Recognition of a staphylococcal SarA/Rot regulator by a nanobody

A site that mixes hydrocarbon with charge poses a problem: a binder must displace water from the nonpolar surface without stranding the polar groups beside it. The mostly helical site on this SarA/Rot family transcriptional regulator from Staphylococcus was such a case. All structures and binding effects described here were computed, not measured.

Target sequence: MNHTEKKIISELKKRHNLKLNDILFLHHLKTTDSRRISLHKVKQSIDFSLMEIHKSLTALTENGIIGKERSTEDERKVFITITDEQEEKMTEVLENFKILIKDTIQS

Starting nanobody: QVQLVESGGGSVQPGESLRLSCQASGRNFFIPVMAWYRQAPGKQRELVARINTDDDTEYGDSAWGRFTISRDNTRNTVYLQMTSLNVEDTAVYYCNGRAFILGPGLIIEDYWGRGTQVTVSS

Predicted structure:
């Protein structure tokens, strides 16, 4: 891992308590442009292992950035949920990450 | 923008080994995820190996136990060490990278190399 990557990862952890995979996962959710996203569909579209998906879903939920709920009719069906406030937080995190990359790569 | 360039392909006999390399280059990018895919004639492109952030690795079913993905400590280079090759490993091997690009907003894009041919024949 080069010096630039180590610095970005360290600052991401310090500022947001997130890993790089969590940013990739969050970006994927943002591009879906939906406030209720089937986890089954995410598993089919994101290029992550099941373990990576579980880790990012947990991290983003524990940090309050997204929610999840189970279907009342079939508890095997899980949906990722995003409130207006969480949408604003997602946008803030992604923008701050862009600034972090810019400051680290271009300085 | 990012360029990915593969090298190390060639012709070998069953049971032999090859090491593929892929180097990422460009300006204003960060590339946390790199991977190898392959496509044999008449088949769909399939994942061979991926190396993610924190050096976590994932292998496709065809590569399990025989191939190893790794990254250079100081450069944007990924390797695929292939051992115990058989004729079913004959394919074009593609380097893939997922990069963060500095633009008007945060952009995440996949980049693909042109591929390197691996041929295993008796």
């Amino acid at each position: 891992m080069n010096h630039t990557e180590k610095k970005i990862i360290s600052e991401l952890k310090k500022r947001h308590n997130l890993k790089l995979n969590d940013i990739l996962f969050l970006h994927h959710l943002k591009t879906t442009d939906s406030r209720r996203i089937s986890l089954h569909k995410v598993k089919q579209s994101i290029d992550f292992s099941l373990m990576e998906i579980h880790k990012s879903l947990t991290a983003l939920t524990e940090n309050g950035i997204i929610g999840k709920e189970r279907s009342t009719e079939d508890e095997r069906k899980v949906f990722i949920t995003i409130t207006d406030e969480q949408e604003e937080k997602m946008t803030e995190v992604l923008e701050n990450f862009k600034i972090l990359i810019k400051d680290t790569i271009q300085s | 923008q990012v360029q990915l360039v593969e090298s190390g392909g060639g012709s070998v006999q069953p049971g032999e080994s090859l090491r593929l390399s892929c180097q990422a280059s460009g300006r204003n990018f960060f590339i946390p995820v790199m991977a190898w895919y392959r496509q044999a004639p008449g088949k769909q492109r399939e994942l061979v190996a991926r190396i993610n952030t924190d050096d976590d690795t994932e292998y496709g079913d065809s590569a399990w136990g025989r191939f190893t993905i790794s990254r250079d400590n100081t450069r944007n280079t990924v390797y695929l060490q292939m051992t115990s090759l058989n004729v079913e490993d004959t394919a074009v091997y593609y380097c893939n990278g997922r990069a963060f690009i500095l633009g008007p907003g945060l952009i995440i894009e996949d980049y693909w190399g042109r591929g390197t041919q691996v041929t295993v024949s008796s």

Numbering is sequential along each chain, not by an antibody scheme. Initially, the binder's F30 in CDR1 and T53 in CDR2 met target L20, while CDR3 covered target I23, L24, H27, F97 and I101. Binder R50 and R98 formed salt bridges with target D47. Each variant was made from the best design so far, called the parent sequence.

1. As long as I108E was included, the binder was predicted to fall far short of the parent sequence. In CDR3, I108 had rested against target L24 and H27, whereas the variant could not be placed reliably. Burying a carboxylate beside leucine was probably too costly.

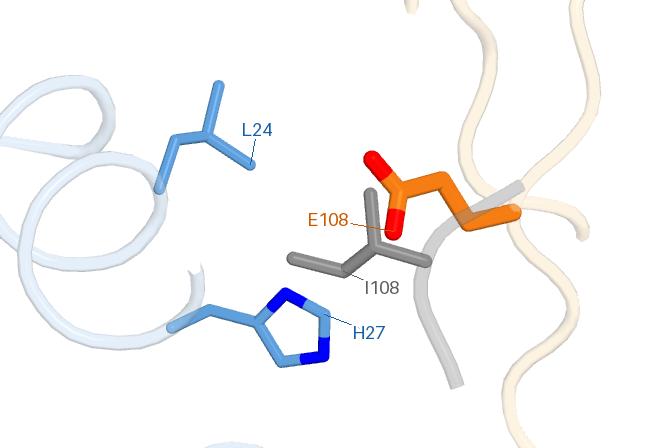
I108E is shown near target L24 and H27, with the old side chain gray, the new one orange and target residues blue. Throughout, dashed lines are the polar contacts of just the one model drawn; only those that persist from model to model count as bonds in the text.

2. On making P32V, predicted binding went up. The CDR1 proline had only grazed target L20, but valine settled against both L20 and L24, suggesting that its branched hydrocarbon fitted these leucines better. The replacement was kept.

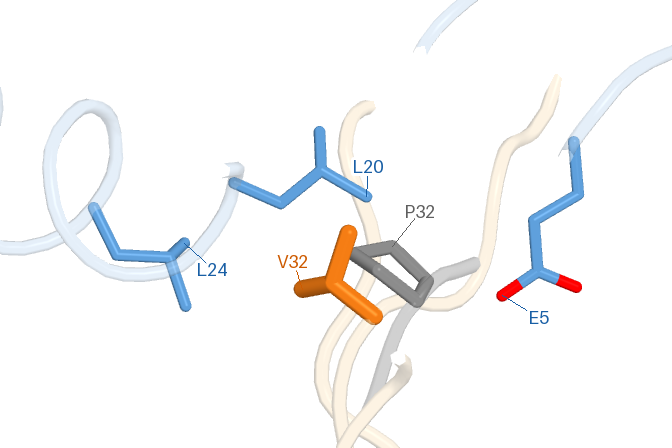
P32V is shown with target E5, L20 and L24.

3. With T53M, modelled binding weakened. Methionine touched target E5 and L20 as threonine had, and hydrogen bonds appeared from binder N28 to target Q106 and from binder N73 to the target's M1 backbone. These contacts did not explain the loss.

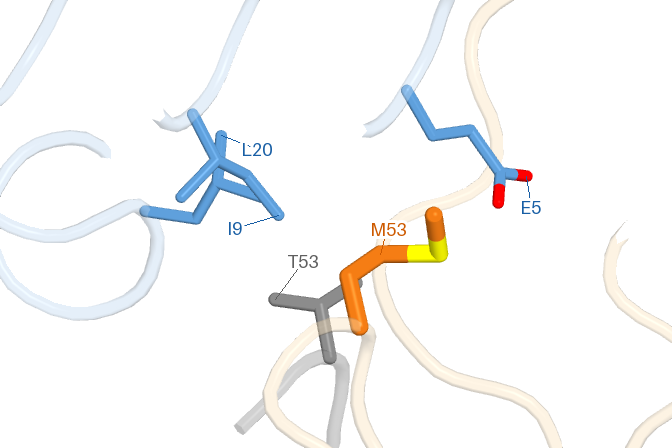
T53M is shown with target E5, I9 and L20.

4. For the N52A variant, predicted affinity fell far below that of the parent sequence. Alanine removed the CDR2 amide that had hydrogen-bonded to target E52, and no dependable binding geometry emerged. The asparagine may have supported the loop's shape, so the lost bond was not necessarily the cause.

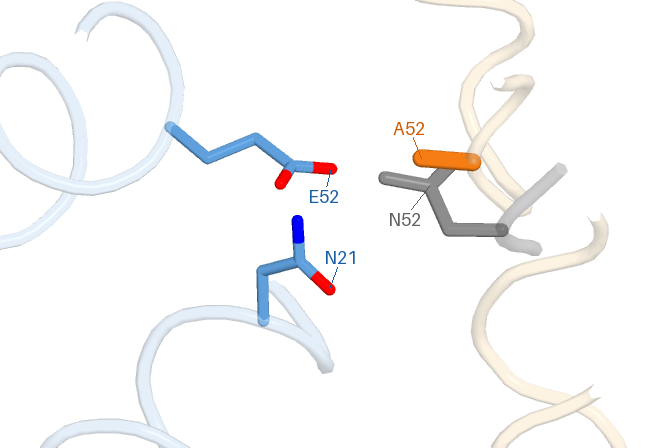
N52A is shown with target N21 and E52.

5. As long as it carried T53S+I108V, the binder was expected to outbind the parent sequence by a wide margin. Serine gave up target E5, stayed against L20 and hydrogen-bonded to the N21 backbone. Valine preserved the packing on target L24 and H27, and binder R75 gained a salt bridge with target E5. Smaller side chains may have allowed closer seating, though neither replacement was tested alone. Both were carried forward.

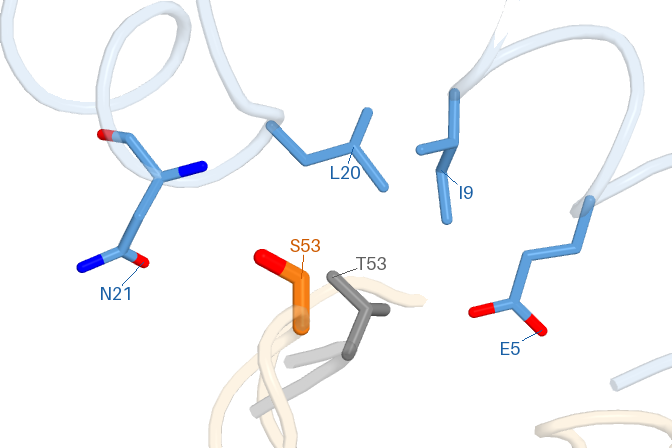
T53S is shown with target E5, I9, L20 and N21.

6. On making S53N+L102D+L106H+V108H, computed binding went down sharply. Asparagine lost the bond to target N21, and aspartate exchanged packing on target I101 for a hydrogen bond to Q106. H106 relinquished leucine's hold on target H27, F97 and K98, although H108 still met target L24 and H27. Binder P104 also lost its backbone bond to target K98. A more polar CDR3 probably suited this hydrophobic face poorly.

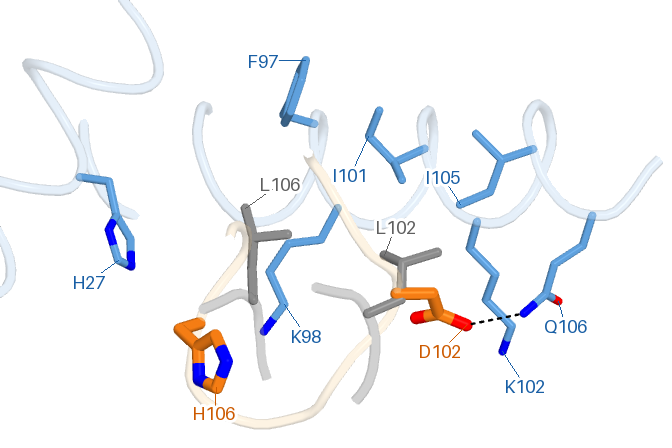
L102D+L106H is shown with target H27, F97, K98, I101, K102 and Q106.

7. With R50M+G105T, predicted binding weakened. Methionine gave up arginine's salt bridge to target D47 and merely brushed E52, while position 105 remained at the edge of target K98. Either the lost charge or the loss of glycine's flexibility in CDR3 could have contributed.

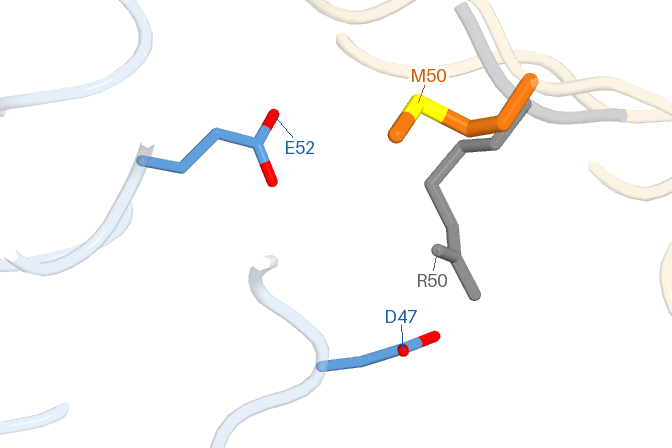
R50M is shown with target D47 and E52.

8. For the R50H+L102D+L106V+V108D variant, computed affinity fell steeply, and the complex could not be modelled with confidence. In the parent sequence, R50 paired with target D47, and the three aliphatic residues covered target L24, H27, F97, K98, I101 and K102. Placing aspartates against so much hydrocarbon was a likely, though unisolated, cause.

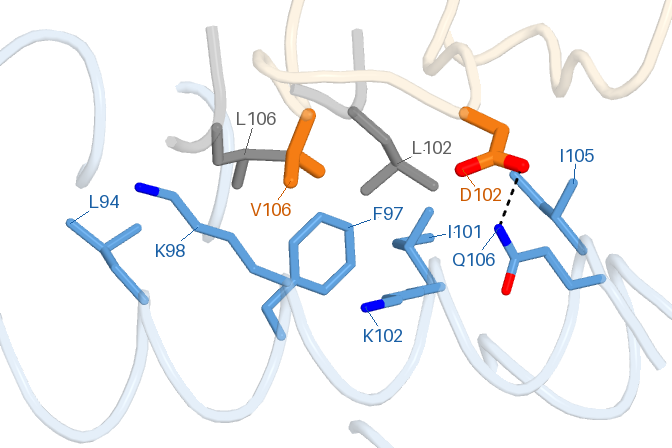
L102D+L106V is shown with target L94, F97, K98, I101 and K102.

9. As long as V32L+S53T+D56Y+F100V was included, the binder was predicted to trail the parent sequence badly. No trustworthy arrangement was found. Previously V32 had met target L24, S53 target L20 and N21, and D56 target K55, while F100 had spanned target I23, L24, F97 and I101. Valine could hardly have covered the same area as that ring, but the other replacements may have shared the blame.

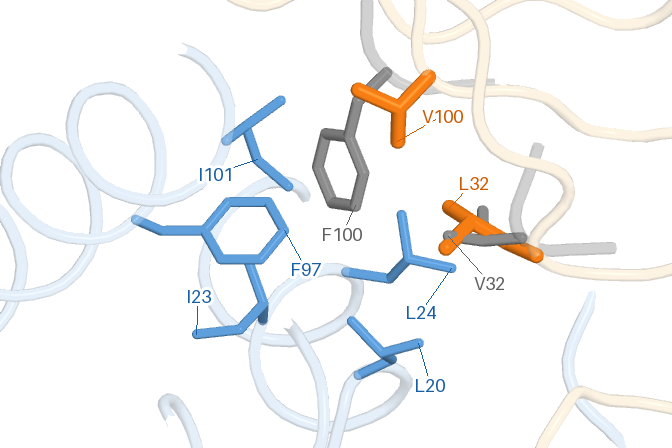
V32L+F100V is shown with target L20, I23, L24, F97 and I101.

10. On making D54P, predicted binding went down. Aspartate had lain against target K19; proline found no lasting partner, and neighbouring binder S53 slipped off target L20. Proline's constrained backbone may have distorted CDR2.

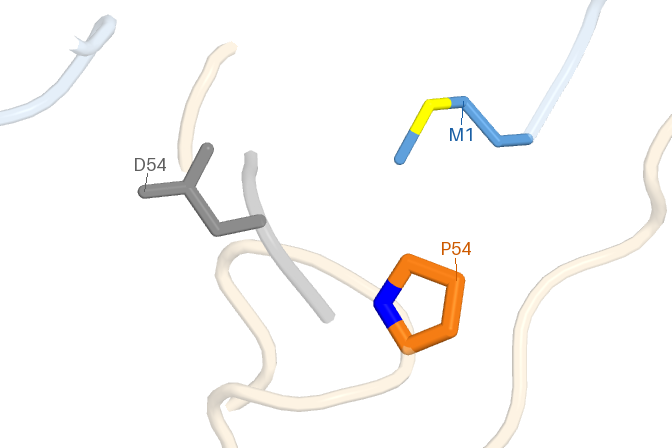
D54P is shown with target M1, the old binder laid onto the new pose.

11. With F29T+R50T, modelled binding held about steady. Position 29 still only skimmed target I105, and T50 lost the salt bridge to target D47. The links from binder N52 to target E52 and binder D56 to target K55 also vanished, while binder E58 gained a hydrogen bond to target S49. These polar pairings therefore seemed exchangeable. The parent sequence was retained.

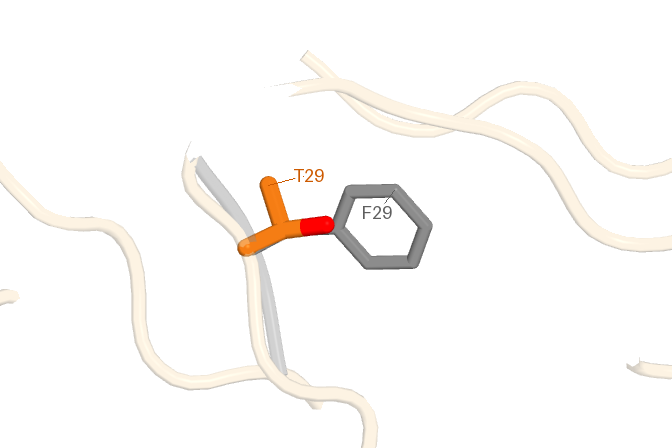
F29T is shown with no target residue close enough to be drawn.

12. For the L102I variant, predicted affinity stayed roughly level with that of the parent sequence. Both isomers lay against target I101 and K102, suggesting that the position of the branch mattered little here. The replacement was not adopted.

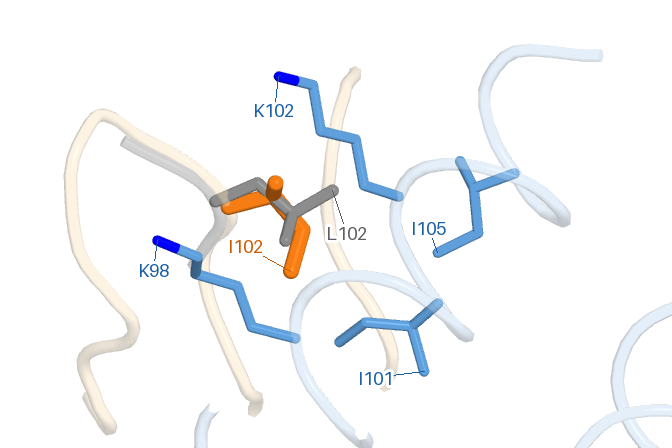
L102I is shown with target K98, I101, K102 and I105.

13. As long as R98G was present, the binder was expected to underperform the parent sequence. The CDR3 arginine had offered its aliphatic stem to target L24 and its charge to D47. Glycine supplied neither, and may also have loosened the loop.

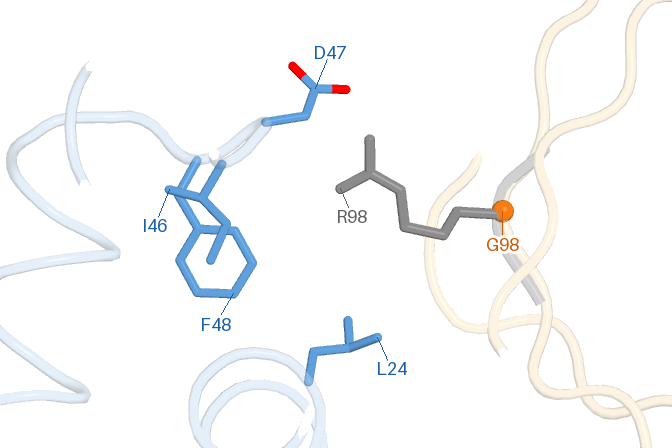
R98G is shown with target L24, I46, D47 and F48.

14. On making N28S+F30W, computed binding went down. Serine lost the hydrogen bond to target Q106. Tryptophan kept phenylalanine's contacts with target E5, I8, L20 and I101, traded I105 for F97 and hydrogen-bonded to E5. The larger ring may have fitted less comfortably, or the shorter side chain at position 28 may have cost more than the ring gained.

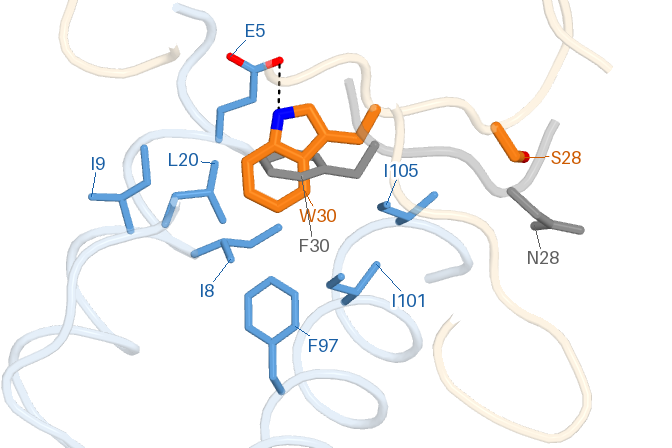
N28S+F30W is shown with target E5, I8, L20, F97, I101 and I105.

15. With S53T+D54Y+E58D+I107L, predicted binding improved. Where aspartate had touched only target K19, tyrosine also reached I9 and L20 and hydrogen-bonded to the L20 backbone. T53 exchanged the bond to target N21 for packing on E5 and I9, while keeping L20. The shorter D58 withdrew a negative charge from target E52, and position 107 stayed marginal to target H27. Broader packing and reduced repulsion plausibly outweighed the polar links lost by binder R50, N52 and D56. All four replacements were kept, their separate contributions unknown.

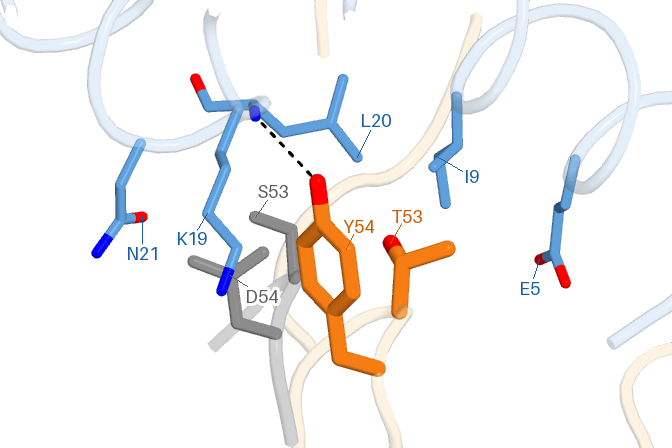
S53T+D54Y is shown with target E5, I9, K19, L20 and N21.

16. For the N28G+F30G+L102Y+L106N variant, modelled affinity fell below that of the parent sequence. G28 lost the bond to target Q106, and G30 vacated target E5, I8, L20 and I101, although binder F29 moved onto E5, I8 and L20. Y102 kept target I101 and K102 and added I105, but N106 disengaged from target H27, F97 and K98. The new aromatic packing apparently compensated only in part.

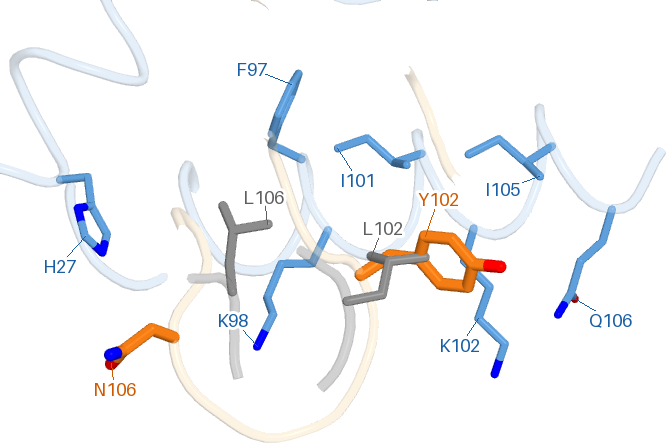
L102Y+L106N is shown with target H27, F97, K98, I101, K102 and I105.

17. As long as F29Y+F30H+G105Y+L107S was included, the binder was predicted to lag far behind the parent sequence. H30 hydrogen-bonded to target E5 and N21 but abandoned I8 and I101. Y29 left the edge of target I105 and formed a backbone bond to N2, while positions 105 and 107 lost their faint contacts. The binder shifted, and its V32 came off target L20. New polar bonds seemingly could not replace the nonpolar packing.

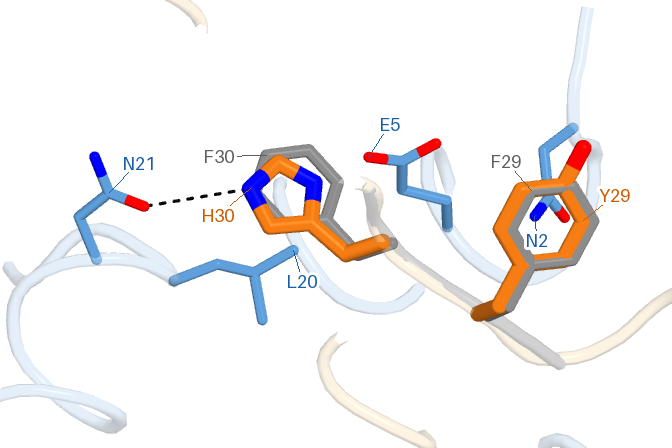
F29Y+F30H is shown with target N2, E5, L20 and N21, the old binder laid onto the new pose.

The best design was variant 15, which differed from the start by P32V+D54Y+E58D+I107L+I108V, position 53 having returned to threonine. It was predicted to bind far better than the starting nanobody, through a confidently modelled interface.

Final sequence: QVQLVESGGGSVQPGESLRLSCQASGRNFFIVVMAWYRQAPGKQRELVARINTYDDTDYGDSAWGRFTISRDNTRNTVYLQMTSLNVEDTAVYYCNGRAFILGPGLLVEDYWGRGTQVTVSS

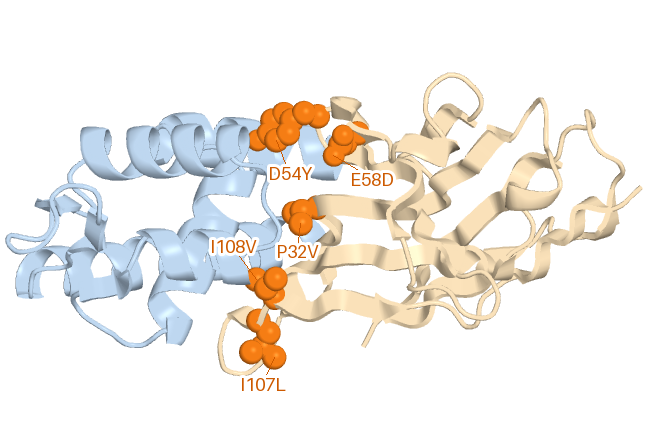
The final complex is shown with the target pale blue, the binder pale orange and the side chains that differ from the start as orange spheres.

The predictions favored broad nonpolar coverage of the target's helices. In the best design, aromatic rings provided much of it: binder F30 on target I8 and L20, Y54 on target I9, K19 and L20, and F100 on target I23, L24, F97 and I101. Aliphatic side chains completed the binder's surface, with valine at 32, leucine or isoleucine at 102, leucine at 106 and valine at 108. Small hydroxyl-bearing residues suited position 53, and the models favored keeping N52, as well as R98 with its salt bridge to target D47. The salt bridges of binder R50 and D56 appeared dispensable.

The predictions disfavored negative charge at binder position 108, methionine at 53, proline at 54 and truncation at 52 or 98. Judging only from combined replacements, they also argued against polar residues at 102 and 106, and against giving up phenylalanine at 30 or 100.